# Editing a minibinder against HycI

The target is the hydrogenase maturation peptidase HycI from Chloroflexota.

Target sequence: MVTIEVERGSVKALAAMLEEELSGWKQIVILGLGNEFGGDDRLGLLAAQKIKQALSNTPRVEALTAGTAPENFTGLLRRLSPSHVIFIDAAEMGEGAGTIKLIEPYKIEKQPPSTHSVPLYMLAGYLEHELDCKVIILGIQPERLSFGASLSGEVESSVNRLVFVIKRLLSNLSEANV

Starting binder sequence: MEEKIKQIEKALKIIEQLIAYFALRLQIMEEAEEKGEKSPYAGSSFGIEDLKRVLDYFKKLYEKFKKELEEAKKQ

A model of the two together, with the target as the first chain:
Amino acid sequence: MVTIEVERGSVKALAAMLEEELSGWKQIVILGLGNEFGGDDRLGLLAAQKIKQALSNTPRVEALTAGTAPENFTGLLRRLSPSHVIFIDAAEMGEGAGTIKLIEPYKIEKQPPSTHSVPLYMLAGYLEHELDCKVIILGIQPERLSFGASLSGEVESSVNRLVFVIKRLLSNLSEANV
Amino acid sequence: MEEKIKQIEKALKIIEQLIAYFALRLQIMEEAEEKGEKSPYAGSSFGIEDLKRVLDYFKKLYEKFKKELEEAKKQ
Repeated sequence: MVTIEVERGSVKALAAMLEEELSGWKQIVILGLGNEFGGDDRLGLLAAQKIKQALSNTPRVEALTAGTAPENFTGLLRRLSPSHVIFIDAAEMGEGAGTIKLIEPYKIEKQPPSTHSVPLYMLAGYLEHELDCKVIILGIQPERLSFGASLSGEVESSVNRLVFVIKRLLSNLSEANV
Repeated sequence: MEEKIKQIEKALKIIEQLIAYFALRLQIMEEAEEKGEKSPYAGSSFGIEDLKRVLDYFKKLYEKFKKELEEAKKQ
């Protein structure tokens, strides 16, 4: 129905967005964020784990779980010297559950509320300035965040869709290495 | 104009909190190193030199936004 035609919810629309953002990539680090006991708040961790499995034999692509303190990875990121860093995190954006949006780090007034000590958009500014890399923040709208809750179906479906798109996009582009 | 000023003021508060956060973490790590003890952050890839770089960046960002606030208020 309408969800297939929603630009951010369809596989085709998501693929087009990511292909544009990753144009010219040379080395990508993907960091999944979240709290494993916070229901849908673990969605970034799950996404990174699935991506790591899907792309385990893909050169120049690393996927890691970063928990709730992504600032702890700035030293590792400096040593890896990636061209692109992708954050995947739950984000309260006032959208339907599972909605995936690109969060632009330089639009302070449009940042979702942060549950991290260091807001991602502030960390993104540091990374882009100090490491000369492009930072991409993908927010996924959670449905439920209560302690011990299972991952909601709509959020899980969106995570799987994101993983599918990333796997397909990076498997092909890595082989071409353009 | 008033919306721009409010956004800059919000950013300054956030940056001030980040400076405090990283400065405290740096102090804890430096004191532990001086005593030959493990800090609560032991095992992190984010060491003292990384903390200094991040702290310096946010201090400079704070000054930049303060200047922007002064200019916005003059308009």

All structures and outcomes here are model predictions, and none has been checked by experiment.

## Phe22Ser

Problem: What does Phe22Ser, in the binder's first helix, do to the starting design?

Solution: Predicted affinity is much lower, so the edit is dropped. Phe22 rests against the target's Glu71 and Val118, whereas the serine candidate cannot be placed reliably on the target. A small polar side chain probably cannot replace the ring's broad surface.

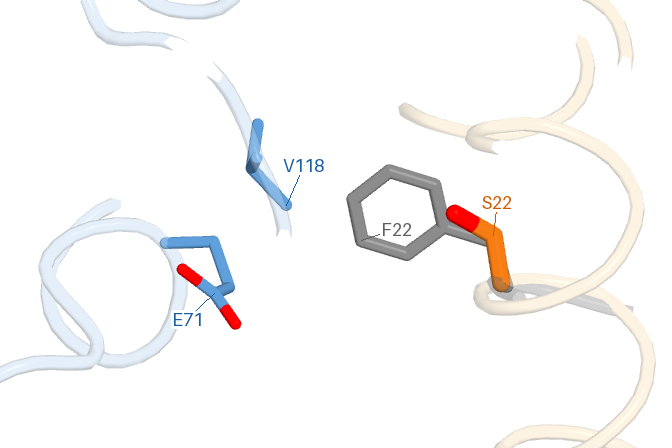
Phe22Ser overlaid on the earlier pose near Glu71 and Val118, with the old side chain gray, the new one orange and target residues blue. Only one of the repeated predictions is pictured each time, with dashes for its possible hydrogen bonds; some don't hold up in repeat predictions, and the text doesn't count them.

## Tyr21Leu

Problem: How does the neighboring edit Tyr21Leu fare?

Solution: The modelled interface deteriorates sharply, and tyrosine stays. Tyr21 hydrogen-bonds to the target's Glu71 and lies against both Glu71 and Val118. Leucine makes no lasting contact, and the binder's Phe46 also leaves target Thr74. The position seems to need reach and a polar tip.

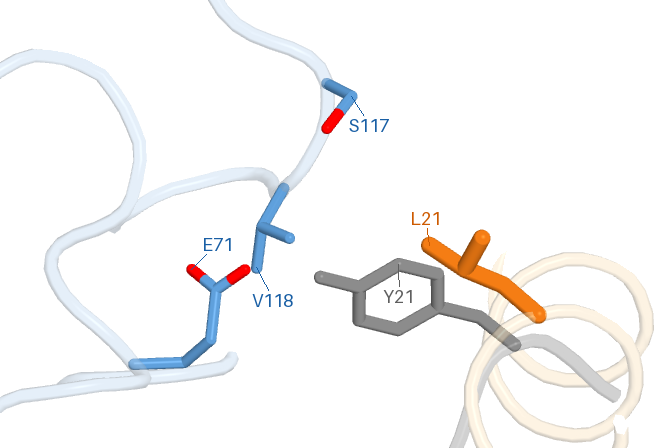
Tyr21Leu with the target's Glu71, Ser117 and Val118.

## Leu18Glu

Problem: What follows from Leu18Glu, a turn earlier in that helix?

Solution: By the model, this candidate is far less likely to bind, and it is set aside. Leu18 nestles against the target's Val118, Pro119 and Met122; with glutamate, no dependable binding position emerges. Burying a charge against this nonpolar patch is probably too costly.

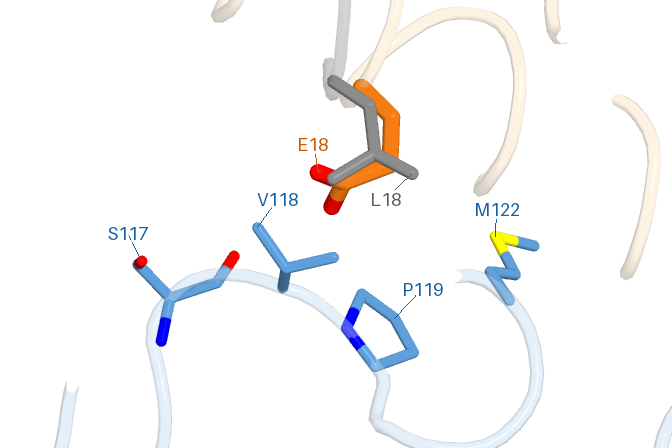
Leu18Glu with the target's Ser117, Val118, Pro119 and Met122.

## Phe46Pro

Problem: Does Phe46Pro, in the binder's loop, change the prediction?

Solution: Predicted affinity is about the same, so the starting design stands. Phe46 touches the target's Glu71, Asn72 and Thr74, while proline keeps only Asn72. The binder's Asp50 gains hydrogen bonds to target Thr74 and the Gly75 backbone, but other contacts go, including the bond from binder Ser45 to the Asn72 backbone. Gains and losses may cancel.

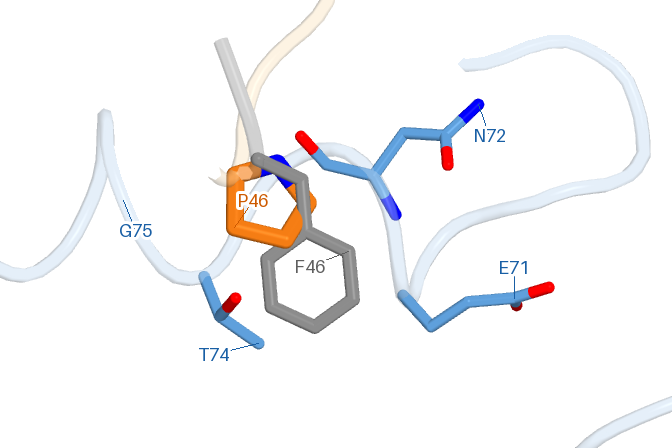
Phe46Pro with the target's Glu71, Asn72, Thr74 and Gly75.

## Arg53Asp

Problem: What happens when Arg53Asp reverses a charge in the binder's second helix?

Solution: The edit is expected to hurt badly and is not kept. Arg53 sits near the target's Arg78, a like charge, and aspartate turns that pairing into a salt bridge. That looks favorable, so these contacts do not explain the result.

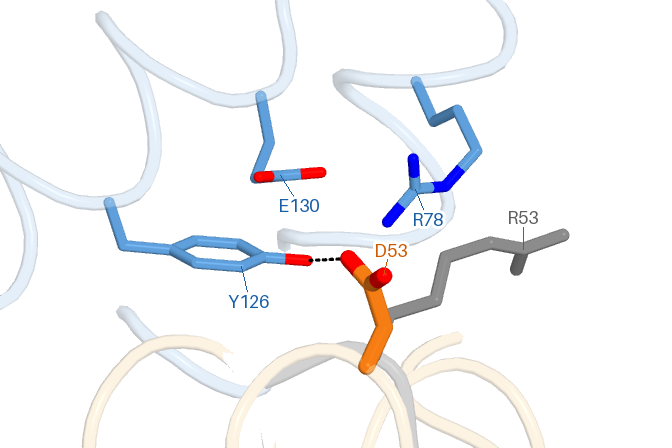
Arg53Asp with the target's Arg78, Tyr126 and Glu130.

## Phe46Ala

Problem: How does Phe46Ala compare with the starting design?

Solution: The modelled interface improves, making this candidate the best design so far. Alanine gives up the ring's contacts with target Glu71 and Thr74 but stays against Asn72. The binder's Ser44 now meets Asn72 too, hydrogen-bonding to its side chain and backbone. A small residue may let the loop settle closer, something the more constrained proline may not allow.

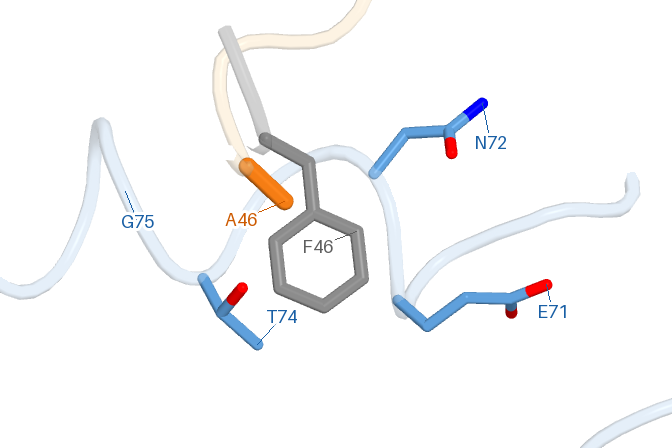
Phe46Ala with the target's Glu71, Asn72, Thr74 and Gly75.

## Phe58Tyr

Problem: With Ala46 in place, what does Phe58Tyr do in the second helix?

Solution: Predicted affinity is lower, so phenylalanine remains. Both rings lie against the target's Met122, and tyrosine adds a hydrogen bond to its backbone. The contacts alone do not account for the decline, though the hydroxyl may cost more to strip of water than its bond repays.

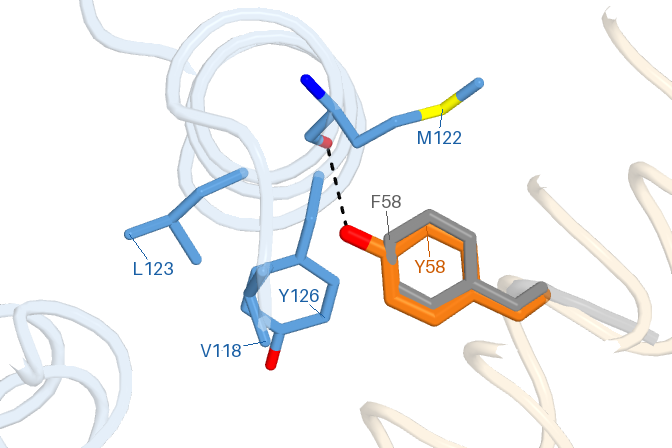
Phe58Tyr with the target's Val118, Met122, Leu123 and Tyr126.

## Arg25Gly

Problem: What is the effect of Arg25Gly in the first helix?

Solution: The candidate is much less likely to bind, by the model, and is discarded. Arg25 hydrogen-bonds to the target's Asn72, which glycine cannot reach. The binder's Ser44 also loses its bond to the Asn72 side chain, and new contacts along the second helix do not compensate. Arginine may help hold the polar network around Asn72 together.

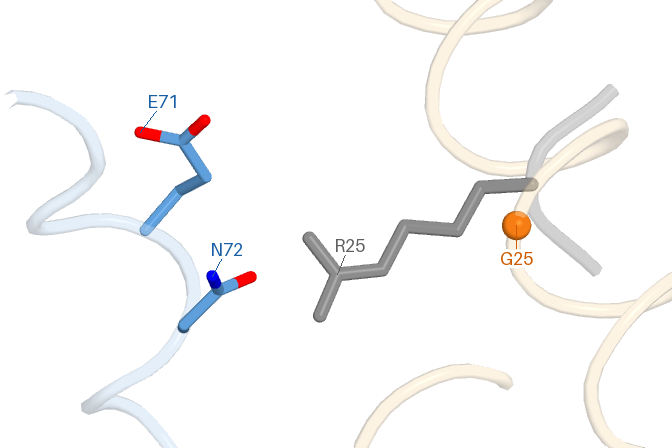
Arg25Gly with the target's Glu71 and Asn72.

## Val54Asn

Problem: How does the second helix respond to Val54Asn?

Solution: A large drop in predicted affinity rules this edit out. Val54 leans on the target's Tyr126, but with asparagine the placement of the whole binder becomes uncertain. A polar amide is probably a poor partner for the aromatic ring here.

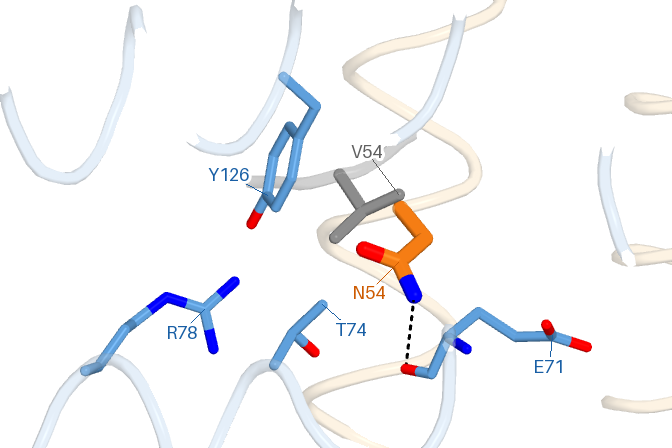
Val54Asn with the target's Glu71, Thr74, Arg78 and Tyr126.

## Val54Leu

Problem: What does Val54Leu do at the same position?

Solution: It is expected to help, and it joins Ala46 in the best design so far. Leucine keeps the contact with target Tyr126. The binder's Arg53 now also touches Tyr126 and forms a salt bridge with target Glu130, while binder Asp50 lets go of target Thr74. The larger nonpolar side chain plausibly fits the ring better and seats its neighbors differently.

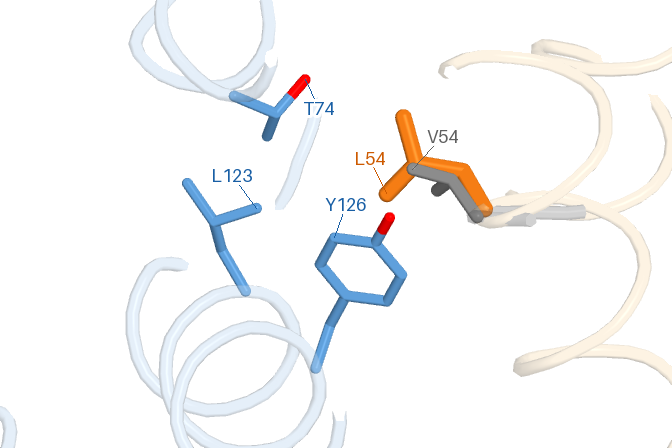
Val54Leu with the target's Thr74, Leu123 and Tyr126.

## Phe22Tyr

Problem: How does Phe22Tyr fare in the design carrying Ala46 and Leu54?

Solution: The modelled interface deteriorates greatly, so Phe22 stays. Here phenylalanine touches the target's Glu71; tyrosine instead hydrogen-bonds to it and rests on Val118. Meanwhile the binder's Tyr21 loses its own bond to Glu71, and binder Leu18 leaves target Pro119 and Met122. The new hydroxyl may compete with Tyr21 and disturb the helix's fit.

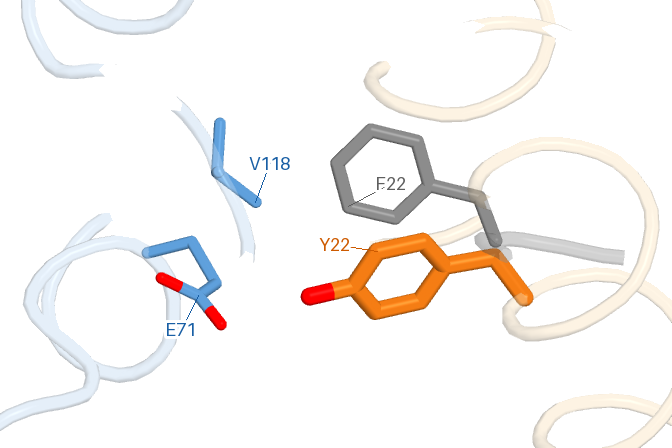
Phe22Tyr with the target's Glu71 and Val118.

## Tyr21Lys

Problem: What comes of Tyr21Lys in the first helix?

Solution: By the model, the candidate is less likely to bind, and it is not adopted. Lysine forms a salt bridge with the target's Glu71 but lacks tyrosine's packing against Glu71 and Val118. The binder's Leu18 also slips off target Pro119 and Met122. Taken with the leucine result, this suggests that both the ring and the polar tip matter.

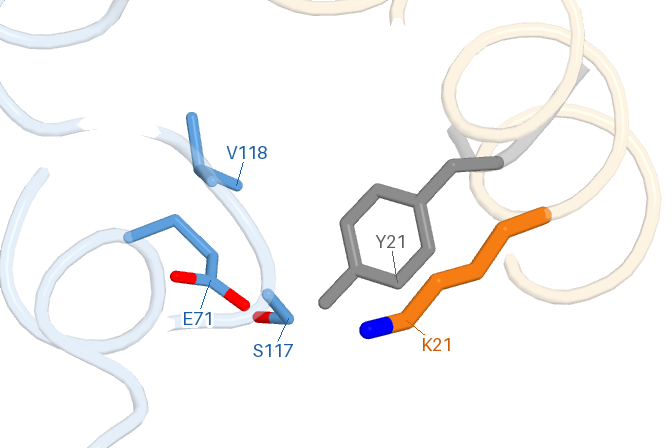
Tyr21Lys with the target's Glu71, Ser117 and Val118.

## Leu18Arg

Problem: How does Leu18Arg compare with the best design so far?

Solution: Predicted affinity falls steeply, and leucine is retained. Arginine has no consistent hold on the target's Val118, Pro119 or Met122, all of which leucine touches, and the binder's Tyr21 loses Val118 as well. Given the glutamate result, this patch appears to reject charge of either sign.

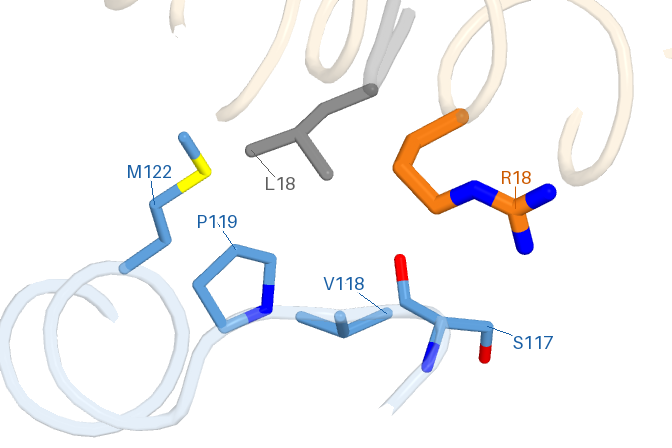
Leu18Arg with the target's Ser117, Val118, Pro119 and Met122.

## Ser45Thr

Problem: What difference does Ser45Thr make in the loop?

Solution: The modelled interface is essentially unchanged, and serine stays. Either residue hydrogen-bonds to the target's backbone at Asn72, Gly75 and Leu76 and sits against the latter pair. Threonine keeps the hydroxyl, and its extra methyl group seems to be merely tolerated.

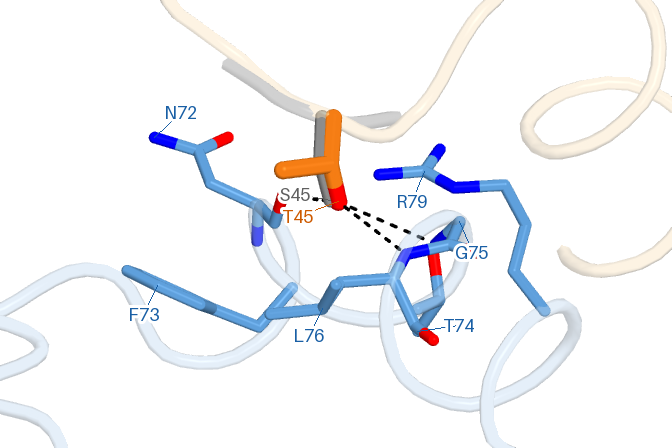
Ser45Thr with the target's Asn72, Phe73, Thr74, Gly75, Leu76 and Arg79.

## Arg25Met

Problem: What happens with Arg25Met in the first helix?

Solution: This edit is expected to hurt severely and is left out. Methionine loses arginine's hydrogen bond to target Asn72 and finds no stable partner. The binder's Ser44 and Ser45 also lose bonds to the target backbone at Asn72 and Gly75, respectively. Since glycine and methionine both do poorly, arginine's polar end probably matters more than length alone.

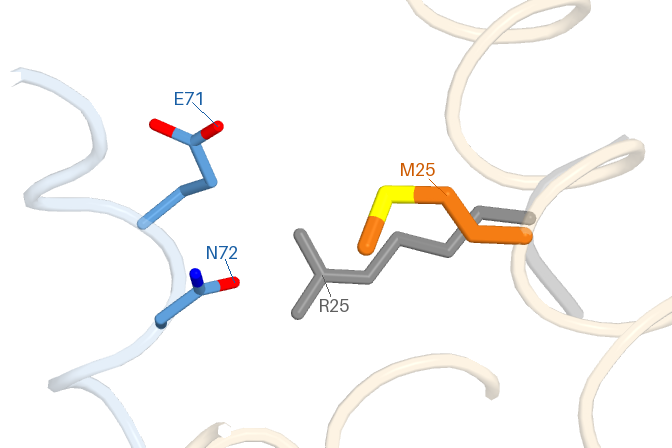
Arg25Met with the target's Glu71 and Asn72.

## Tyr57Gly

Problem: What does Tyr57Gly do in the second helix?

Solution: The candidate is far less likely to bind, by the model, so Tyr57 remains. Tyrosine hydrogen-bonds to the target's backbone at Gly125 and Tyr126 and lies against both and His129. Glycine only grazes target Tyr126 and Glu130. The binder shifts, its Leu18 leaving target Pro119 and Met122 and its Tyr21 losing the bond to target Glu71. Tyr57 apparently anchors the whole arrangement.

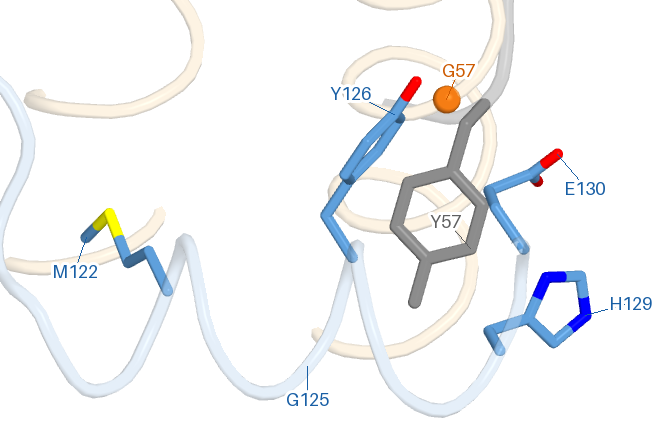
Tyr57Gly with the target's Met122, Gly125, Tyr126, His129 and Glu130.

## Tyr57Lys

Problem: How does Tyr57Lys fare at that position?

Solution: Predicted affinity is much lower, and the edit is declined. Tyrosine's contacts with target Gly125, Tyr126 and His129 give way to a complex the model cannot settle on. Lysine is long and can donate hydrogen bonds, but, like glycine, it lacks the flat ring this surface seems to need.

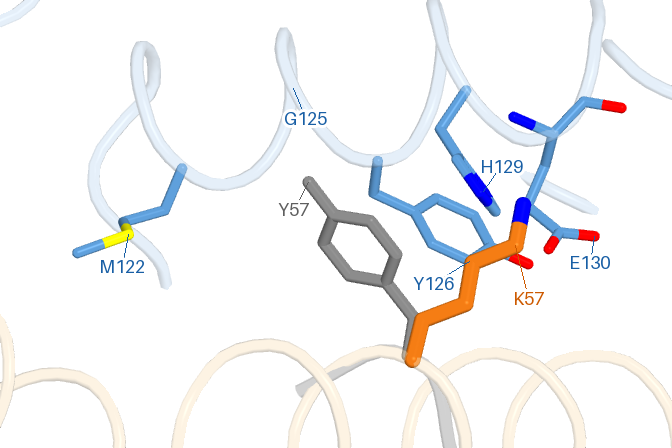
Tyr57Lys overlaid on the earlier pose near the target's Met122, Gly125, Tyr126, His129 and Glu130.

## The best design overall

The best design carries Phe46Ala and Val54Leu. Its interface is modelled with confidence, and it is predicted to be far more likely to bind than the starting design.

Final binder sequence: MEEKIKQIEKALKIIEQLIAYFALRLQIMEEAEEKGEKSPYAGSSAGIEDLKRLLDYFKKLYEKFKKELEEAKKQ

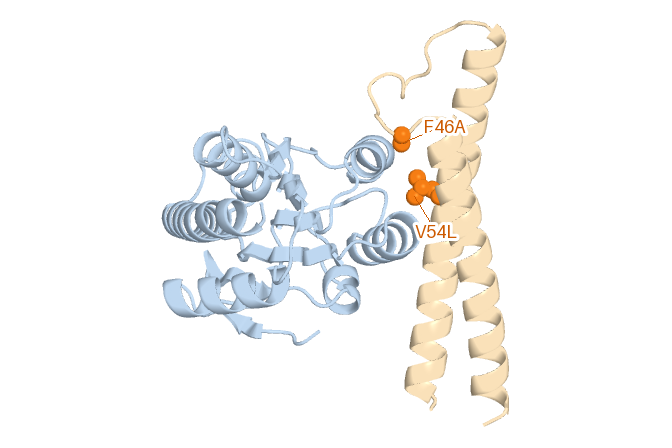
The final complex, with the target pale blue, the binder pale orange and the changed side chains, Ala46 and Leu54, as orange spheres.

## What HycI wants from a binder

The predictions favor nonpolar side chains over the target's Val118, Pro119, Met122 and Tyr126. The binder supplies Leu18, Leu54 and Phe58, supported by Ile14 and Ile15, which were not varied. Charge at binder position 18 and a polar amide at 54 are strongly disfavored. Beside this patch, binder position 57 favors tyrosine, whose ring and hydroxyl engage the target helix around Gly125, Tyr126 and His129.

Around the target's Glu71 and Asn72, the predictions favor the binder's Tyr21 for packing and hydrogen bonding, Phe22 for its plain ring, and Arg25 for its long polar reach. The binder's loop does best with serine or threonine at 45 to bond with the target backbone, and a small alanine at 46.

The model also warns against trusting an added polar contact on its own. Tyrosine at binder position 22 or 58, lysine at 21 and aspartate at 53 each make a new hydrogen bond or salt bridge, yet each lowers predicted affinity.